Binder design review: a universal stress protein from Polyangiaceae

The target is a universal stress protein from Polyangiaceae, or possibly one domain of it. Its site spans strands, loops and neighboring helices, and the binder lies against it with two helices of its own. All structures here are modeled, so every effect on binding is a prediction and not a measurement.

Target sequence: MKTLLLAHDFDETSELALDTALELARKLSAKIVVAHVYSVPLYTFPEGSALIPSAEDAARLAEAAQRSLDQVLERRRASADVELSGVLRSGVPDEEICRLAEEIGADMIVIGTHARGAVARALVGSVAQRVVRAAKVPVLTIRGPQPAG

Starting minibinder, 63 residues: SEEALRRIEHFYNYFKYLVAAAVEEALESGDYEKAKKEIKRHLKDFLRVVETELEKEAEAAAQ

Computed backbone of the complex, before any changes:
Amino acid sequence: MKTLLLAHDFDETSELALDTALELARKLSAKIVVAHVYSVPLYTFPEGSALIPSAEDAARLAEAAQRSLDQVLERRRASADVELSGVLRSGVPDEEICRLAEEIGADMIVIGTHARGAVARALVGSVAQRVVRAAKVPVLTIRGPQPAG
Amino acid sequence: SEEALRRIEHFYNYFKYLVAAAVEEALESGDYEKAKKEIKRHLKDFLRVVETELEKEAEAAAQ
């Protein structure tokens, strides 16, 4: 097992998933590719008109997403004993994560999921659940922290 | 439906990024009127998407 794909959504659950991926990568002498997928949605209204993102707005979104991904990687620089790189994609998150896993020859996908308490609703509509159903490689899901309280 | 909620959530995430970008640009340039105009456009677009999804749900429930 040489390559782990870590799906990151810039939240606490994704950071916990990355902690586990780093621990595994050290033990397996594997590298980690940190992937983020952002959406540039297209919408067609019933009367036939459409909301089409401008090239300027799409570029702004890509730049913001890249800065966030770079910050994740920079915060983990102290983990220099693990090769850590980032990949940014646009599209439907579960589809792009699974496609990227195939493209890079990932041996496993690591992805965060929501903690117990809201789990039933999150599991039905979550990106993690869709990835588990669609992936052609093992998927490790990392449960996020329970809500404070 | 969950499909409608998923579409709304995807568009909300897109809007969120664009609002942040508009604010950041205003802080750098000092052109707050441009940012307000762009944010208003994004809010109108998001509202129209949400209203459309709600209308689709209401039509589906009536069948």
């Amino acid at each position: 097992m040489k390559t782990l794909l870590l799906a990151h959504d810039f939240d606490e659950t994704s950071e916990l998933a990355l902690d586990t991926a780093l621990e595994l990568a050290r033990k397996l002498s594997a590298k980690i590719v940190v992937a983020h997928v952002y959406s540039v949605p297209l919408y067609t209204f019933p009367e036939g008109s459409a909301l089409i993102p401008s090239a300027e707005d799409a570029a702004r979104l890509a730049e913001a997403a890249q800065r966030s991904l770079d910050q994740v990687l920079e915060r983990r620089r102290a983990s220099a004993d693990v090769e850590l790189s980032g990949v940014l994609r646009s599209g439907v998150p579960d589809e792009e994560i699974c496609r990227l896993a195939e493209e890079i020859g990932a041996d496993m996908i690591v992805i965060g999921t929501h903690a117990r308490g809201a789990v039933a609703r999150a599991l039905v509509g979550s990106v993690a659940q869709r990835v588990v159903r669609a992936a052609k490689v093992p998927v490790l899901t990392i449960r996020g922290p329970q809500p404070a309280g | 439906s969950e499909e409608a909620l998923r579409r709304i959530e995807h568009f909300y995430n897109y809007f969120k990024y664009l609002v942040a970008a508009a604010v950041e640009e205003a802080l750098e340039s000092g052109d707050y009127e441009k940012a307000k105009k762009e944010i208003k456009r994004h809010l109108k677009d998001f509202l129209r998407v949400v209203e459309t999804e709600l209308e689709k749900e209401a039509e589906a429930a009536a069948q």

Each variant is compared with its parent, the best design so far. Edited residues always belong to the binder, and their contact partners to the target.

The first variant is Asn13→Arg + Tyr17→Gln, in helix 1. Asn13 has no steady partner, while Tyr17 hydrogen-bonds to target His36 and rests on Leu61, Ala64 and Ala65. Computed binding goes up, and this becomes the parent. Arg13 forms a salt bridge with target Asp9, hydrogen-bonds to Ser39 and the Val37 backbone, and touches Pro93. Gln17 lies against Tyr38 and Leu61 and bonds to the Ser39 backbone. This polar network probably explains the gain, though neither edit is isolated.

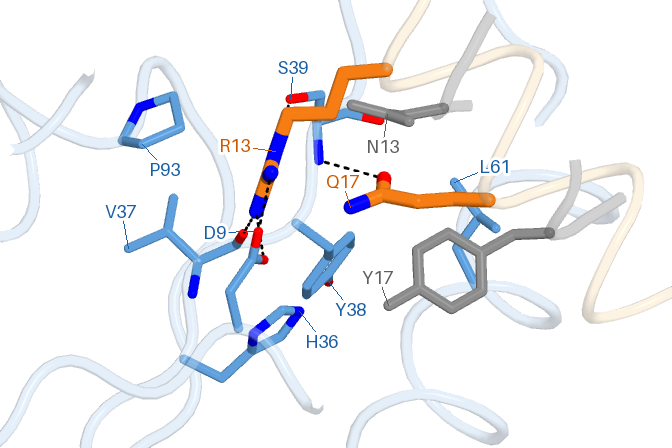
Tyr17→Gln and Asn13→Arg near target Asp9, His36 and Ser39, with old side chains gray, new ones orange and target residues blue. In every panel, a dashed line is a polar contact in that particular model; the discussion ignores those that don't recur across predictions.

Arg6→Tyr + Ala21→Ser + Asp45→Glu spans both helices. Arg6 pairs with target Asp94 and Glu95 beside the like-charged Arg130, Ala21 touches Arg60, and Asp45, in helix 2, rests on Leu51. Computed binding goes down. Tyr6 contacts Val92 and Arg130 and hydrogen-bonds to Asp94, Ser21 only grazes Arg60, and Glu45 stays on Leu51. Losing the positive charge beside the acidic pair is a plausible cost.

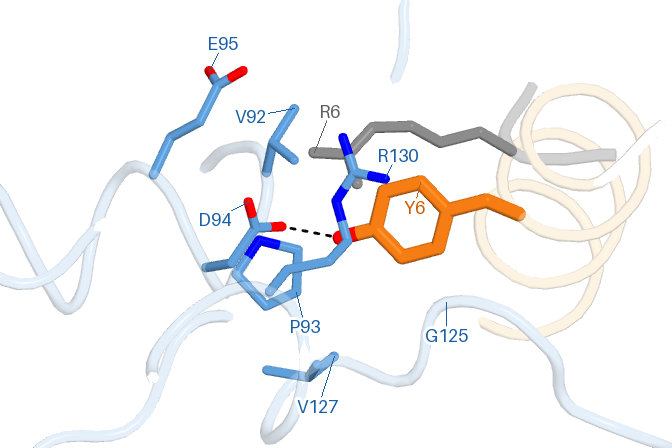
Arg6→Tyr beside target Val92, Asp94, Glu95 and Arg130.

Next is Glu9→Arg + His10→Val + Asp45→Val. In helix 1, Glu9 pairs with target Arg130 and touches Val124, while His10 hydrogen-bonds to Ser39 and contacts Pro41 and Val92; Asp45 sits on Leu51. The result is a drop in computed binding. Arg9 faces a like charge in Arg130, Val10 retains only Pro41, and Val45 keeps Leu51. Binder Arg13 also loses Ser39, so weakened hydrogen bonding around that serine may contribute.

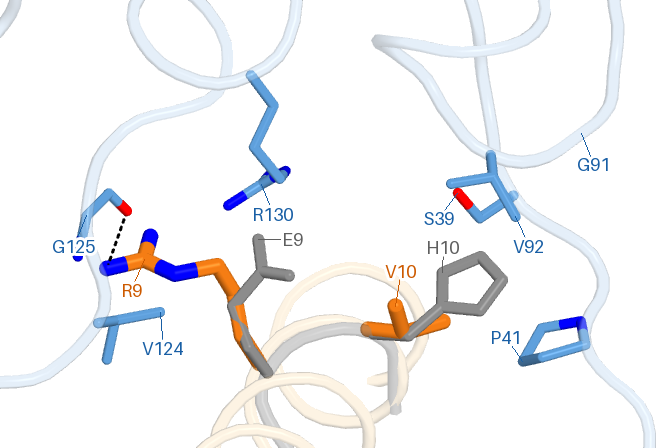
His10→Val and Glu9→Arg near target Ser39, Pro41 and Arg130.

Arg6→Tyr + Asp45→Met + Arg48→Val edits the partners of target Asp94, Glu95 and Leu51, along with a helix 2 arginine that touches Phe45, pairs with Glu47 and hydrogen-bonds to Ser49. Computed binding falls. Met45 and Val48 preserve the nonpolar contacts, but positions 6 and 48 both lose their salt bridges, which may account for the decline.

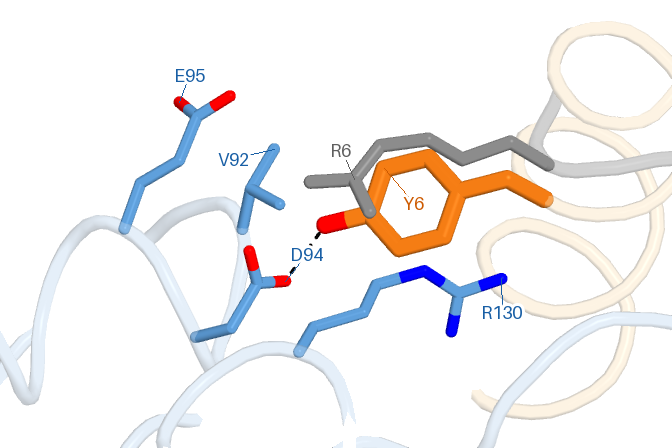
Arg6→Tyr with target Val92, Asp94, Glu95 and Arg130.

In Lys34→Thr + Val49→Ser, both on helix 2, the lysine starts near the like-charged target Arg60 and the valine against Tyr43. Computed binding goes down sharply. The binder cannot be placed reliably, so its new contacts are unknown. Putting a small polar group where valine covered an aromatic ring is a possible cause.

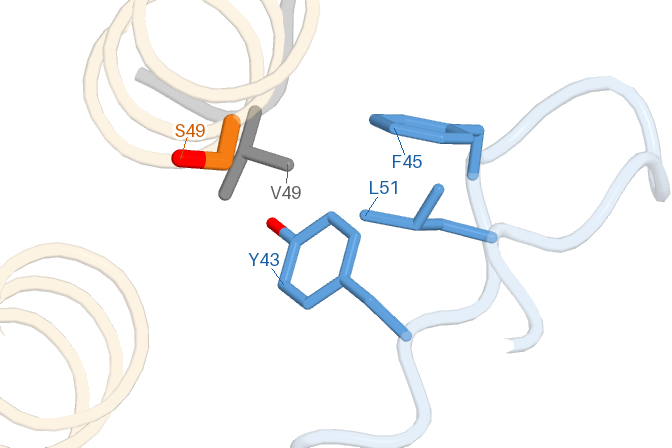
Val49→Ser with target Tyr43, Phe45 and Leu51.

Arg6→Lys alone changes the residue bridging target Asp94 and Glu95. Computed binding holds about level, and the parent stays. Lysine makes both salt bridges, suggesting that either positive side chain serves.

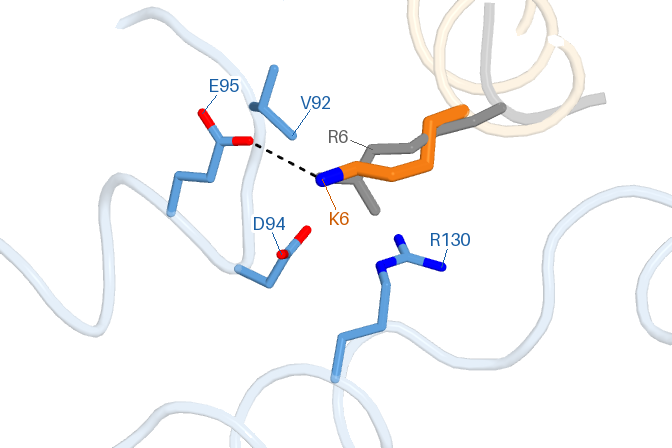
Arg6→Lys beside target Asp94, Glu95 and Arg130.

Leu18→Met replaces a helix 1 residue lying against target Asp57 and Leu61. This time computed binding goes up, and Met18 is carried forward. Its partners are unchanged, so they do not explain the gain; the flexible, unbranched chain may simply fit better.

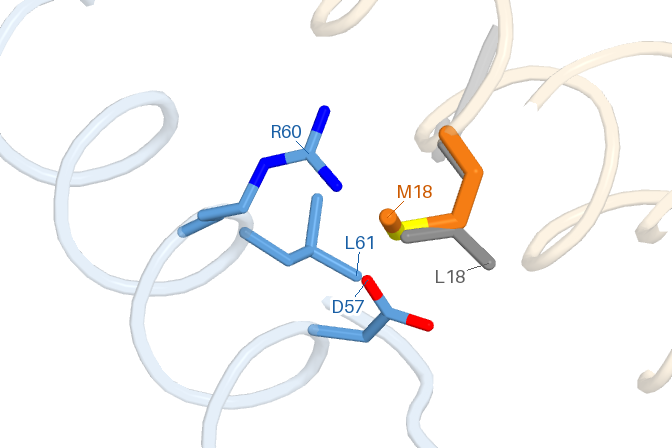
Leu18→Met against target Asp57, Arg60 and Leu61.

Glu25→Lys + Val49→Ala alters a helix 1 salt bridge to target Arg60 and the contact with Tyr43. A large fall in computed binding follows. Lys25 puts positive charge beside Arg60, and Ala49 still reaches Tyr43 with a smaller side chain. Repulsion and thinner packing could both contribute.

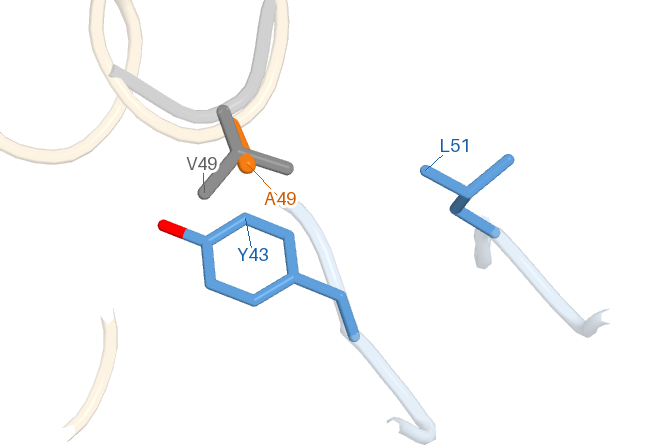
Val49→Ala near target Tyr43 and Leu51.

In Arg7→Ile + Glu24→Ser + Arg48→Met, Arg7 initially grazes target Tyr43, Glu24 pairs with Arg67, and Arg48 engages Phe45, Glu47 and Ser49. Computed binding is essentially unchanged, and the edits are not kept. Ile7 settles on Tyr43, Ser24 has no steady partner, and Met48 keeps only Phe45. Either the lost polar contacts matter little or the new packing offsets them.

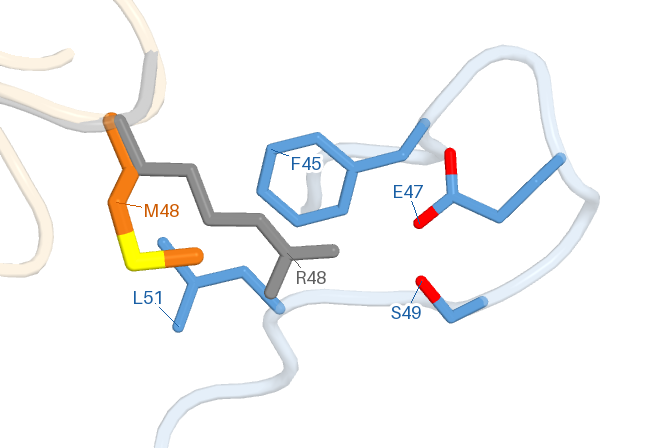
Arg48→Met beside target Phe45, Glu47 and Ser49.

Arg6→Val + Arg41→Pro + Arg48→Ala replaces the arginines paired with target Asp94 and Glu95, with Asp57, and with Glu47, respectively. Computed binding drops steeply, and the model gives no dependable placement. Removing these charges may be costly, and proline, which lacks a backbone hydrogen-bond donor, may also distort helix 2.

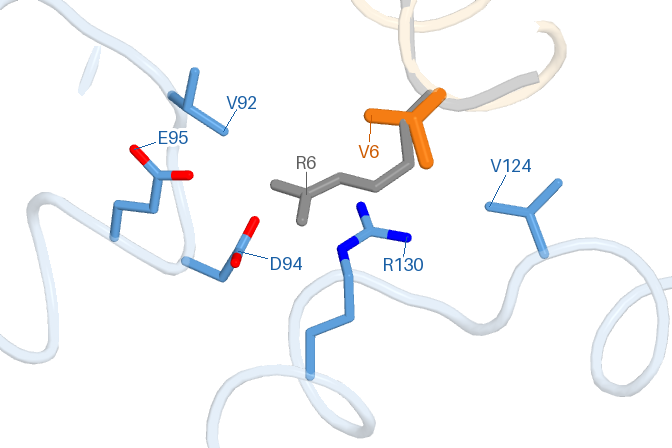
Arg6→Val, overlaid on the parent's pose, near target Asp94, Glu95 and Arg130.

Arg13→Asn + Met18→Leu restores two starting residues. Arg13 reaches target Asp9, Val37, Ser39 and Pro93, and Met18 touches Asp57 and Leu61. Together they send computed binding down. Leu18 keeps the same partners, but Asn13 has no steady contact, and binder Gln17 loses its own. Arg13 may help position Gln17, although the return to leucine could itself explain a decline.

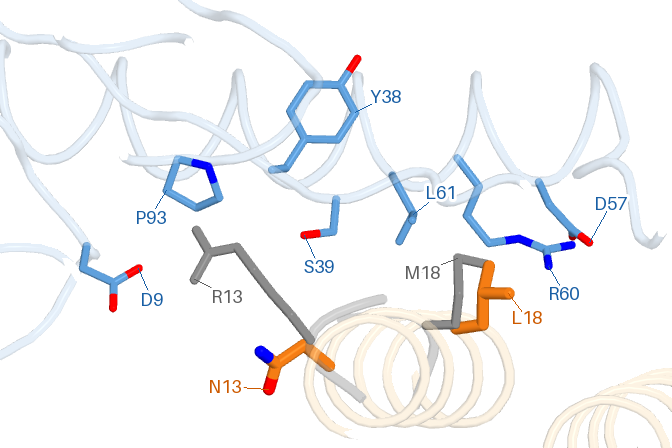
Arg13→Asn and Met18→Leu near target Asp9, Ser39, Asp57 and Leu61.

Glu24→Gln + Asp45→His changes the acids that meet target Arg67 and Leu51. Computed binding goes far down. The binder adopts a different pose, in which neither new residue holds a steady contact. Since the Arg67 bridge was lost earlier without net harm, His45 is the likelier cause.

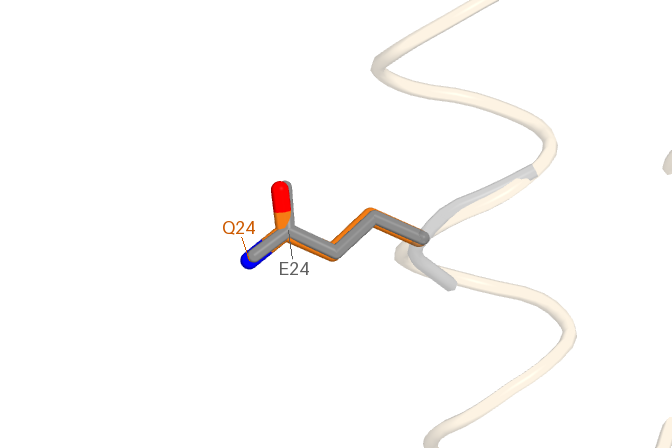
Glu24→Gln, with the parent overlaid on the new pose and no target residue near enough to draw.

His10→Gln + Arg13→Asn + Met18→Leu combines the two reversions with an edit to the histidine on target Ser39 and Pro41. Computed binding ends up below the parent's. Gln10 merely brushes those residues, Asn13 is unengaged, and Leu18 keeps only Asp57. Binder Gln17 also loses its bond to the Ser39 backbone, again suggesting that this network matters.

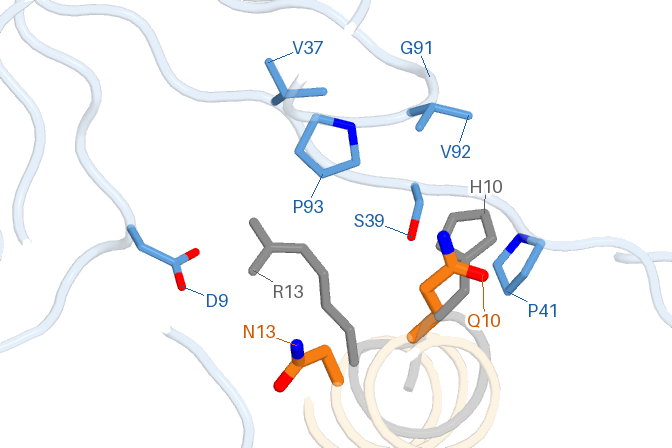
Arg13→Asn and His10→Gln near target Asp9, Ser39 and Pro41.

Glu9→Arg alone reverses the charge paired with target Arg130. Computed binding barely moves, and the parent is retained. Arg9 rests on Val124 without the salt bridge, which appears dispensable. The earlier drop involving this edit therefore more likely reflects Val10 or Val45.

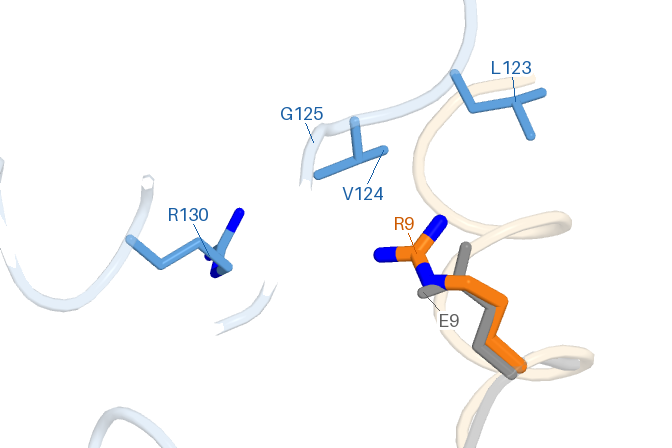
Glu9→Arg beside target Val124 and Arg130.

Lys56→Met changes a residue late in helix 2 that touches target Pro46. There is no clear change in computed binding, and Lys56 stays. Methionine makes the same contact, which apparently needs no charge.

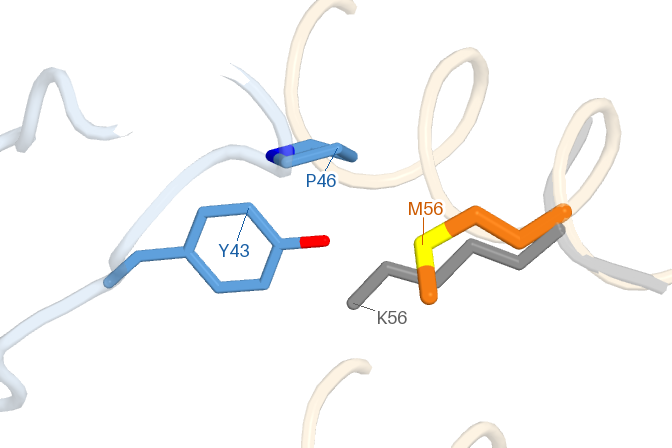
Lys56→Met near target Tyr43 and Pro46.

Arg6→Lys + Ala21→Ile + Ala22→Ile edits the partner of target Asp94 and Glu95 and two helix 1 alanines that scarcely reach Arg60. Computed binding goes up, making this the parent. Lys6 keeps both bridges, Ile21 lies across Arg60, Leu61 and Ala64, and Ile22 still only grazes Arg60; binder Glu24 loses Arg67. As Lys6 was neutral alone, the gain probably comes from the isoleucines, with the contacts pointing toward Ile21.

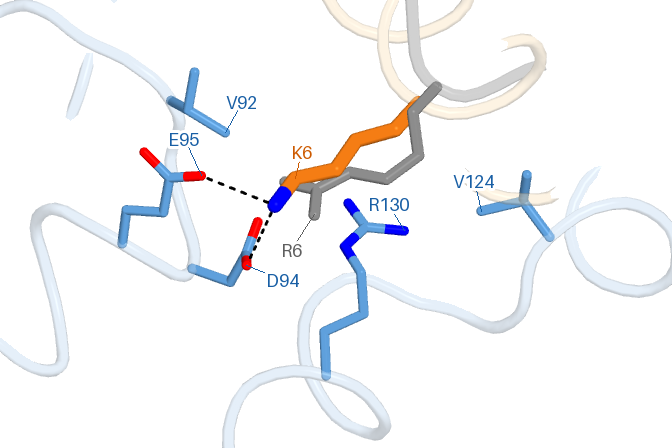
Arg6→Lys with target Asp94, Glu95, Val124 and Arg130.

Met18→Lys + Glu53→Leu replaces the methionine on target Asp57 and Leu61 and a helix 2 glutamate that touches and hydrogen-bonds to Tyr43. Computed binding goes down by a wide margin. Lys18 gains a salt bridge to Asp57 but leaves Leu61 and sits near the positive Arg60, while Leu53 touches Tyr43 without the hydrogen bond. Either change could outweigh the new bridge.

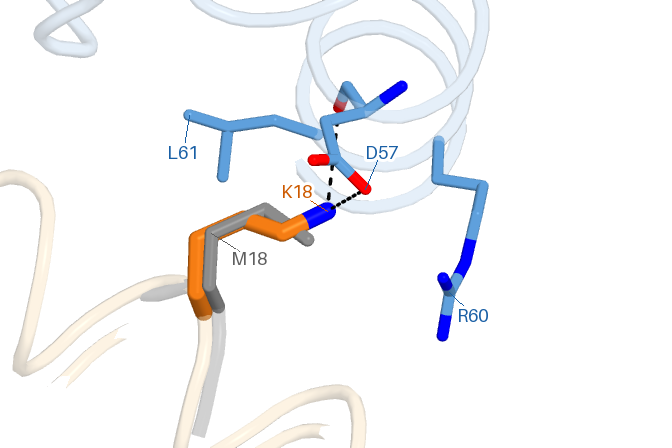
Met18→Lys against target Asp57, Arg60 and Leu61.

The best design overall carries Arg6→Lys + Asn13→Arg + Tyr17→Gln + Leu18→Met + Ala21→Ile + Ala22→Ile. Its computed binding is far above that of the start, and its interface is modeled with confidence.

Final sequence: SEEALKRIEHFYRYFKQMVAIIVEEALESGDYEKAKKEIKRHLKDFLRVVETELEKEAEAAAQ

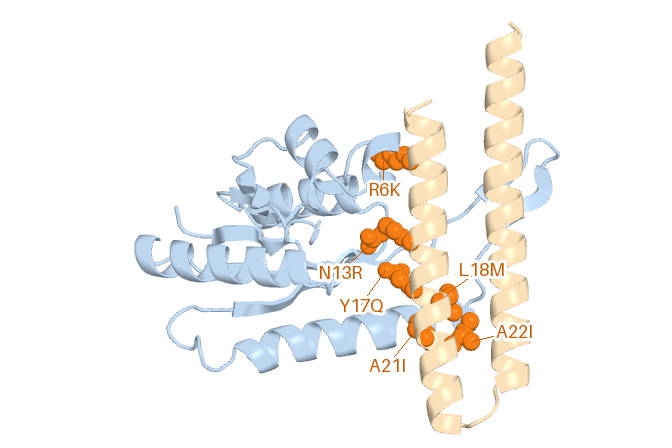
The final complex, with the target pale blue, the binder pale orange and side chains that differ from the start shown as orange spheres.

On binder helix 1, the predictions favor a polar cluster of His10, Arg13 and Gln17 around target Ser39 and Asp9, and lysine or arginine at position 6 facing target Asp94 and Glu95. They favor nonpolar bulk over target Leu61, supplied by Met18 and probably Ile21. Binder Phe11 and Tyr14 cover target Pro41 but remain untested. Binder Glu25 and Arg41 complement target Arg60 and Asp57, while Val49 and Glu53 meet target Tyr43 and Asp45 meets target Leu51. All five look worth keeping, though the evidence comes from combined edits.

Binder positions 7, 9, 24, 48 and 56 appear more tolerant. With the same caution about combined edits, the predictions argue against lysine at 18 or 25 near target Arg60, tyrosine at 6, a smaller or polar residue at 49, and proline within helix 2.